# Interface mutations in a minibinder against the toxin RelE

The binder covers a helical face and an adjacent loop of RelE, an addiction module toxin from Bacteroidota. This surface has a hydrophobic middle, bordered by acidic side chains and lysines, while the loop is largely polar.

Target sequence: MRKYSLNLSTHIPTSTKIDVFELCIDNESIFEGFYDEIISEGNKSVISDLVKAIKIVEDTANLQRRPSTKFRQLNVTKIKEKVYEAKCGIIRIYLFHEENLGRVIITGGKKDNQTKDIKSITKTITDYTNGKK

Starting binder sequence, 92 residues: MSPREELILLLKALYMVALKELAGIPGSARLADEADRLARKQVEVMAETGDPEEIKRRMRGEVRRAMERLGKEPDPALLEEKLAHAVEVGRQ

In silico complex, binder last:
Amino acid sequence: MRKYSLNLSTHIPTSTKIDVFELCIDNESIFEGFYDEIISEGNKSVISDLVKAIKIVEDTANLQRRPSTKFRQLNVTKIKEKVYEAKCGIIRIYLFHEENLGRVIITGGKKDNQTKDIKSITKTITDYTNGKK
Amino acid sequence: MSPREELILLLKALYMVALKELAGIPGSARLADEADRLARKQVEVMAETGDPEEIKRRMRGEVRRAMERLGKEPDPALLEEKLAHAVEVGRQ
């Protein structure tokens, strides 16, 4: 049985106006796994995209506006949570807003997998929410 | 964002993973602070010398000091691997 939890993100300062967490399964951050994989692949351009996408998450957590080509709300109709995407190059970071808490990074992904990733994160949010009940 | 700031962010990401592997610990705010310090120091060193062996020599010392602050002793072979990668990335 999976145990969902939230940890404050180590990639985002704790001083942001909106707190940023990372979704964990069995105390392991899903996003951290993606982060480590991108770094291990060793492609400098993709790593640059990753750190820039993380910066976008930080900037928007400080209530700075970014154009929809960098940060946008996704149209997800099956759940009540507002879901967002931060993107740079081929990197996407998917997050949702947890009422009365802040933003929760679910995971990252690459552009070519986005349709599959959005379906997967929608299921993950549903499972997380049901597991809290 | 300036090219210098972009390079610092890139090197910080590399040092984050390097420190996790060298120290055998998960990510943390303290580890992120050490990675930021190493990234900024490497940019400073690169402004003083273009010699990749000198950059590695100086950054080896900085990583050893960071590891000491973390209470860990780095594996020498893994340390050299991580330094080589960070210096290569810095050369663009």

All structures and binding outcomes here are computational predictions, and none comes from an assay. Each mutant is built on and compared with the parent sequence, meaning the best design up to that point.

## 1. A32Q+Q92E

Bearing A32Q+Q92E, the binder is predicted to bind less strongly. In binder helix 2, Ala32 only grazes target Thr10, whereas Gln32 rests against it and hydrogen-bonds to its backbone. The binder's terminal residue scarcely reaches target Lys44 as either glutamine or glutamate. These contacts do not explain the decline, and neither mutation is kept.

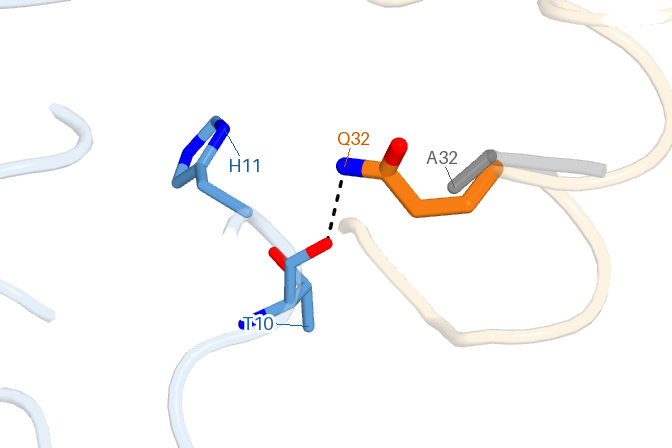
A32Q beside target Thr10 and His11, with the old side chain gray, the new one orange and target residues blue. In every panel, a dashed line is a polar contact in that particular model; the text counts only contacts that most of the models share.

## 2. G27N+V89N

With G27N+V89N, the modelled complex stays about as strong as before. Replacing a binder loop glycine, Asn27 adds hydrogen bonds to target Thr10 and Glu32. In binder helix 4, Asn89 trades valine's packing against target Lys44 for a backbone hydrogen bond. Gains and losses may cancel, and the parent sequence stands.

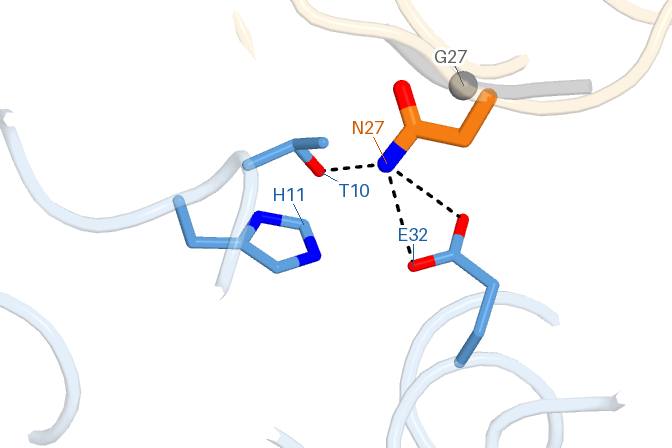
G27N with target Thr10, His11 and Glu32.

## 3. A13F+L14W

Once A13F+L14W is introduced, binding is expected to decrease sharply. In binder helix 1, Ala13 lightly touches target Tyr35, Ile39, Ile47 and Val51, and Leu14 lies against target Ile47. The mutant has no reliable bound structure, so crowding by the aromatic rings is only an inference. The pair is discarded.

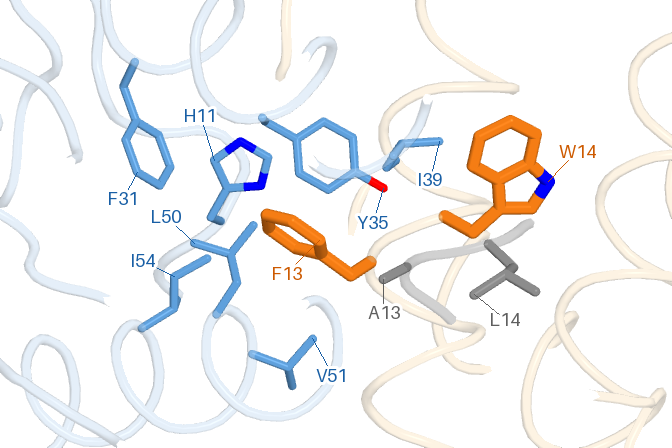
A13F+L14W among target residues including Tyr35, Ile39 and Val51.

## 4. M16L+K20D

Carrying M16L+K20D, the binder is predicted to bind far less strongly. In helix 1, its Met16 skims target His11 and Tyr35, and its Lys20 forms salt bridges with target Glu32 and Asp36. Aspartate would plausibly repel these acids, although the mutant cannot be placed on the target with confidence. Both mutations are dropped.

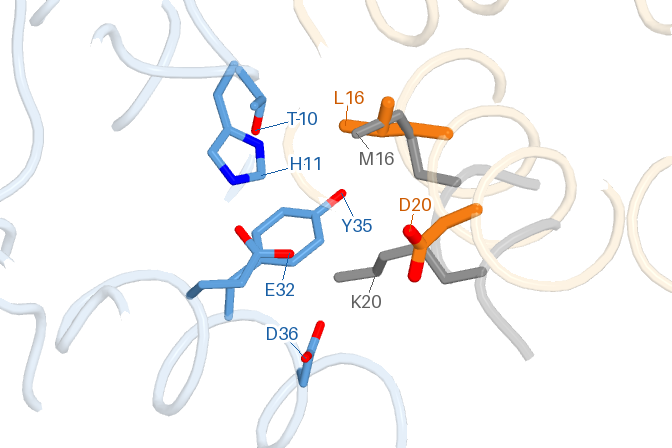
M16L+K20D near target His11, Glu32, Tyr35 and Asp36.

## 5. E6D+A29H

Owing to E6D+A29H, the modelled complex strengthens. Binder Ala29, in helix 2, hardly reaches target Thr10. His29 hydrogen-bonds to the backbone of target Ser9 and Ile12 and packs against Thr10 and Thr14 in the same loop. Binder Asp6 keeps glutamate's salt bridge to target Lys52 with less packing. The histidine is the likelier contributor, though it is not tested alone. This mutant becomes the parent sequence.

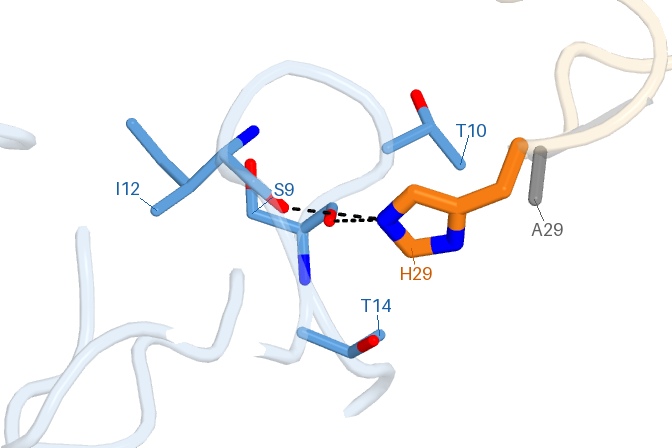
A29H with target Ser9, Thr10, Ile12 and Thr14.

## 6. L10F+S28Y

Once L10F+S28Y is made, binding is expected to fall far below that of the parent sequence. In binder helix 1, Phe10 meets target Lys44 and Ile47 as leucine does. In the binder loop, Tyr28 extends beyond target Thr10 to Glu32, Tyr35 and Asp36, hydrogen-bonding to the last. However, binder Asp6 loses its salt bridge and binder His29 loses part of its hold, suggesting that the added bulk shifts the binder. Neither mutation is retained.

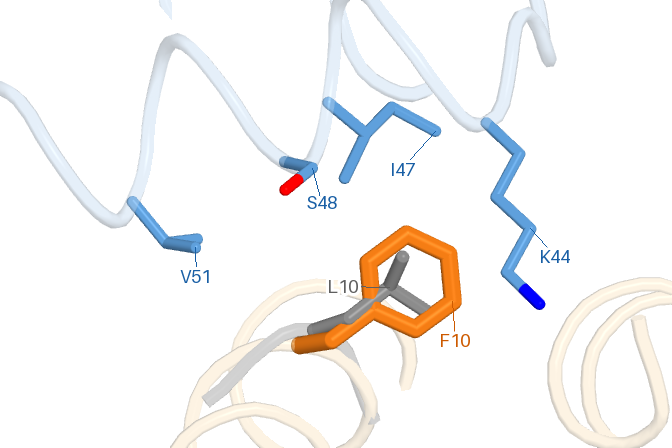
L10F with target Lys44, Ile47, Ser48 and Val51.

## 7. M16L+S28V

Bearing M16L+S28V, the binder has weaker predicted binding. Its Leu16 settles against target Tyr35 but gives up methionine's light contact with target Thr10 and His11. Its Val28, like serine, only brushes target Thr10. Such small changes offer no clear cause, and the parent sequence stands.

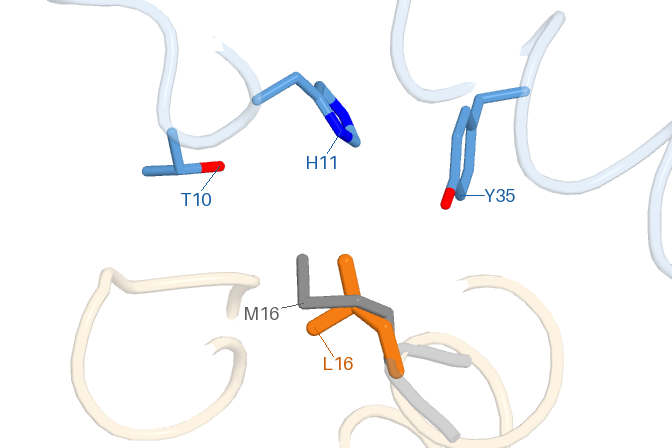
M16L with target Thr10, His11 and Tyr35.

## 8. M16L+G90R

With M16L+G90R, the computed strength of the complex is essentially unchanged. Binder Leu16 again meets target Tyr35, while Arg90 in binder helix 4 finds no stable partner. Binder Asp6 and Leu14 gain packing, but binder Gln92 loses a backbone hydrogen bond to target Lys44. M16L thus appears tolerable in this pairing, which is not carried forward.

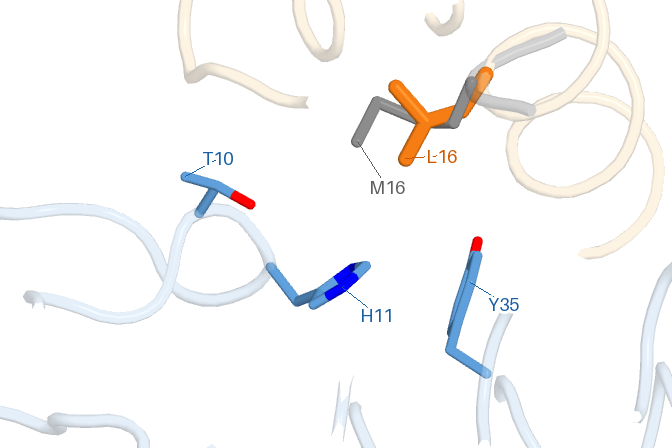
M16L beside target Thr10, His11 and Tyr35.

## 9. M16Y+A32Q

Once M16Y+A32Q is introduced, binding is expected to increase greatly. Where methionine makes only glancing contact, binder Tyr16 packs against target His11, Glu32 and Tyr35 and hydrogen-bonds to target Thr10 and Glu32. A ring tipped with a hydroxyl seems well suited to this partly aromatic, partly polar site. Binder Gln32 adds hydrogen bonds to target His11 and the Thr10 backbone.

A32Q also occurs in mutant 1, whose predicted binding is weaker, so the gain may depend on the tyrosine, but neither mutation is isolated. Both enter the parent sequence.

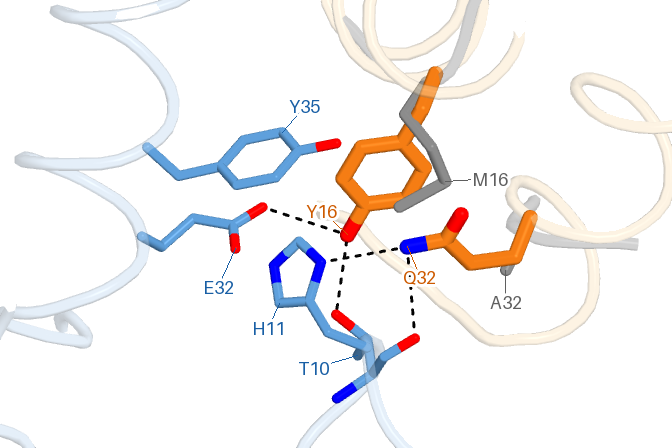
M16Y+A32Q with target Thr10, His11, Glu32 and Tyr35.

## 10. L10Y+Y16A

Carrying L10Y+Y16A, the binder is predicted to bind much less strongly. Its Tyr10 keeps leucine's partners and adds target Ser48. Its Ala16 retains only a faint touch on target Tyr35, and its Gln32 loses its hydrogen bonds to the target loop. This suggests that binder Tyr16 also supports neighboring contacts, though a ring at position 10 may carry its own cost. The mutant is set aside.

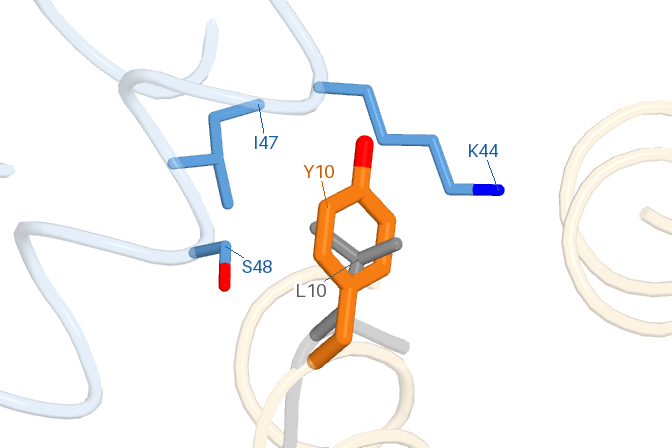
L10Y with target Lys44, Ile47 and Ser48.

## 11. A13Y+V17N

Owing to A13Y+V17N, the modelled complex weakens markedly. Binder Tyr13 presses against target Tyr35, Val51 and Ile54. One helical turn along, binder Val17 covers target Tyr35 and Ile39, but Asn17 keeps only the latter. The salt bridge to target Lys52 also disappears. Excess bulk and a polar amide on a hydrophobic patch are both plausible causes. The parent sequence is retained.

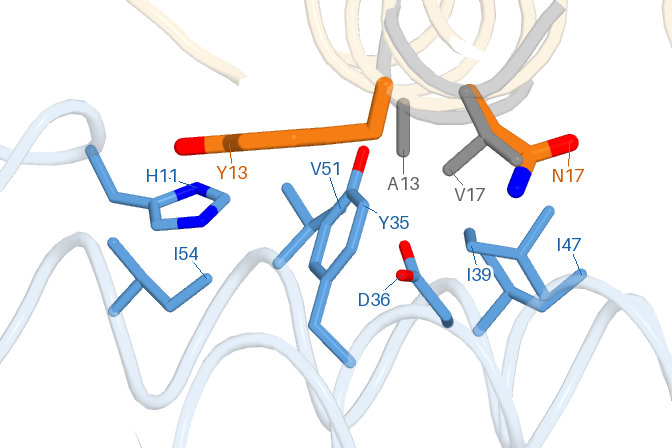
A13Y+V17N among target residues including Tyr35, Ile39, Val51 and Ile54.

## 12. L14F+K20Y

Once L14F+K20Y is made, binding is expected to drop steeply. Binder Phe14 lies more firmly against target Ile47 than leucine does. Binder Tyr20 replaces the salt bridges to target Glu32 and Asp36 with a hydrogen bond to Asp36, and binder Val89 and Gln92 lose contacts with target Lys44. As in mutant 4, removal of the positive charge is a likely cost. Neither mutation is kept.

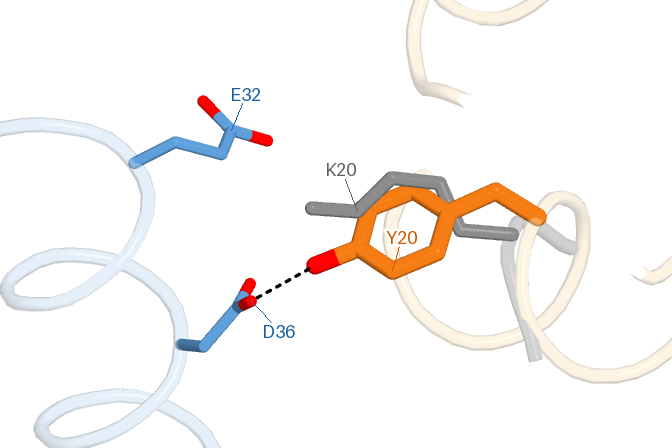
K20Y with target Glu32 and Asp36.

## 13. A13P+Q92V

Bearing A13P+Q92V, the binder has about the same predicted affinity. Although proline often strains a helix, binder Pro13 is compact and fits against target Tyr35 and Ile39. Binder Val92 gives up glutamine's hold on target Lys44, and the salt bridge to target Lys52 is lost. The new packing may offset these losses. The parent sequence stays in place.

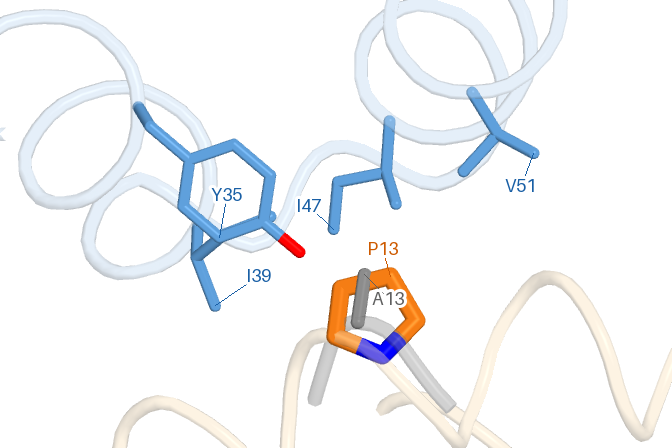
A13P with target Tyr35, Ile39, Ile47 and Val51.

## 14. D6E+A13G

With D6E+A13G, the modelled complex holds much as before. Binder Glu6 keeps the salt bridge to target Lys52 and adds packing there, while binder Gly13 still skims target Tyr35 and Ile39. Either acid appears acceptable at position 6, as does a very small residue at position 13. The mutations are not adopted.

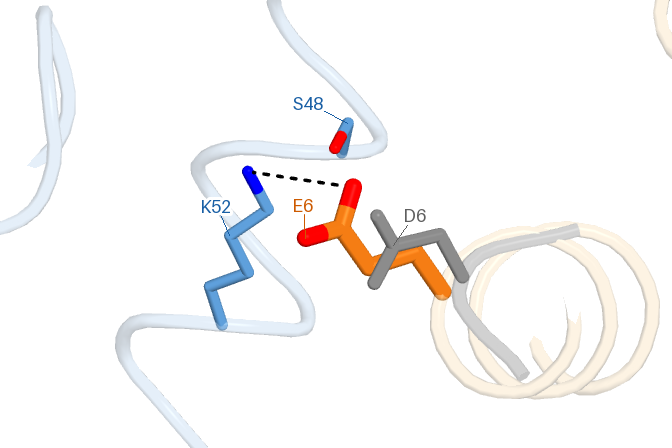
D6E with target Ser48 and Lys52.

## 15. L10I+L14V

Once L10I+L14V is introduced, binding is expected to increase. Binder Ile10 maintains packing with target Lys44 and Ile47 and extends it to Ser48. Binder Val14 sits against target Ile39, which leucine only grazes. Toward the binder's C-terminus, His85 and Gln92 gain hydrogen bonds to the backbone of target Ile39 and Gly42, respectively, and binder Val89 reaches target Ile47. The compact, beta-branched side chains may let helix 4 seat more closely. Both join the parent sequence.

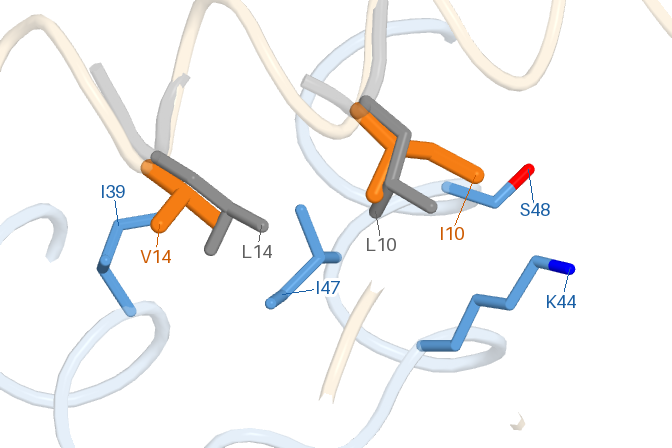
L10I+L14V with target Ile39, Lys44, Ile47 and Ser48.

## 16. A13S+K20F

Carrying A13S+K20F, the binder is predicted to bind far less strongly, and no dependable bound arrangement emerges. Serine places a hydroxyl where binder Ala13 now packs against target Tyr35, and phenylalanine cannot form the salt bridges of binder Lys20. Since position 13 accepts other small residues, the lost charge is the likelier cause. The pair is discarded.

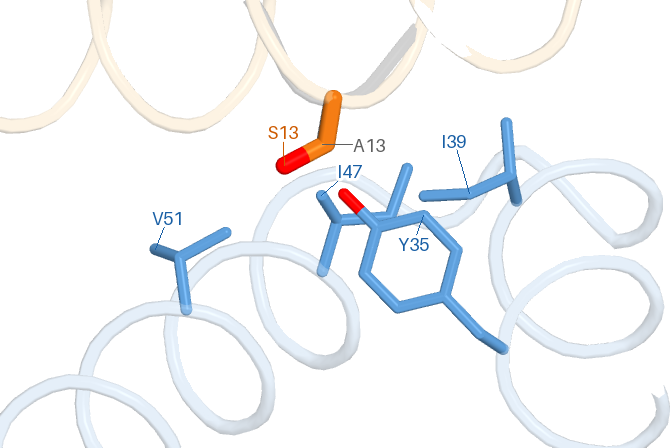
A13S laid onto the pose of the parent sequence, with target Tyr35, Ile39, Ile47 and Val51.

## 17. L9V+S28Q

With L9V+S28Q, the computed strength of the complex stays about level. In binder helix 1, Val9 contacts target Val51 more fully than leucine does, while binder Gln28, like serine, scarcely reaches target Thr10. These modest changes appear peripheral, and the parent sequence stands.

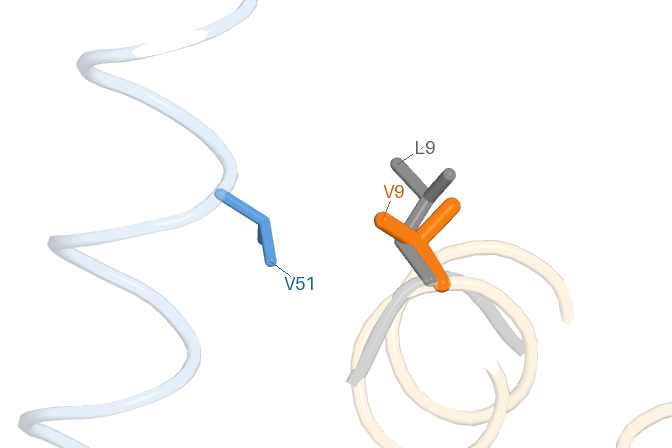
L9V with target Val51.

## The best design and what the predictions favor

The best design is mutant 15, which carries E6D+L10I+L14V+M16Y+A29H+A32Q relative to the start. Its predicted binding is far stronger than that of the starting binder, and its interface is modelled with confidence.

Final binder sequence: MSPREDLILILKAVYYVALKELAGIPGSHRLQDEADRLARKQVEVMAETGDPEEIKRRMRGEVRRAMERLGKEPDPALLEEKLAHAVEVGRQ

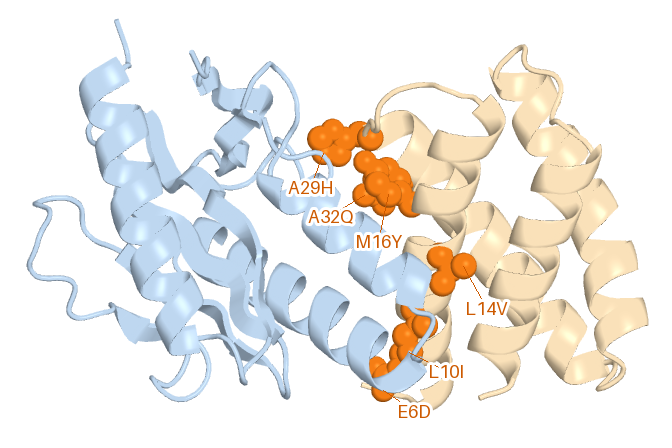
The whole final complex, with the target pale blue, the binder pale orange and side chains that differ from the start as orange spheres.

Against the target's hydrophobic middle, the predictions favor compact side chains on binder helix 1: Ile10, Val14, Val17 and a small residue at position 13. At the charged borders, they favor binder Lys20 opposite target Glu32 and Asp36, and accept either acid at binder position 6 opposite target Lys52. The target loop is best served by side chains that reach it and form hydrogen bonds, namely binder Tyr16, His29 and Gln32. Binder His85, Val89 and Gln92 complete the interface around target Ile39 to Ile47.

The predictions disfavor replacing binder Lys20, trimming position 16 to alanine, placing asparagine at position 17, and adding aromatic rings at positions 10, 13, 14 or 28, even where these create new contacts. Because the mutations all come in pairs, each preference for a single position remains an inference.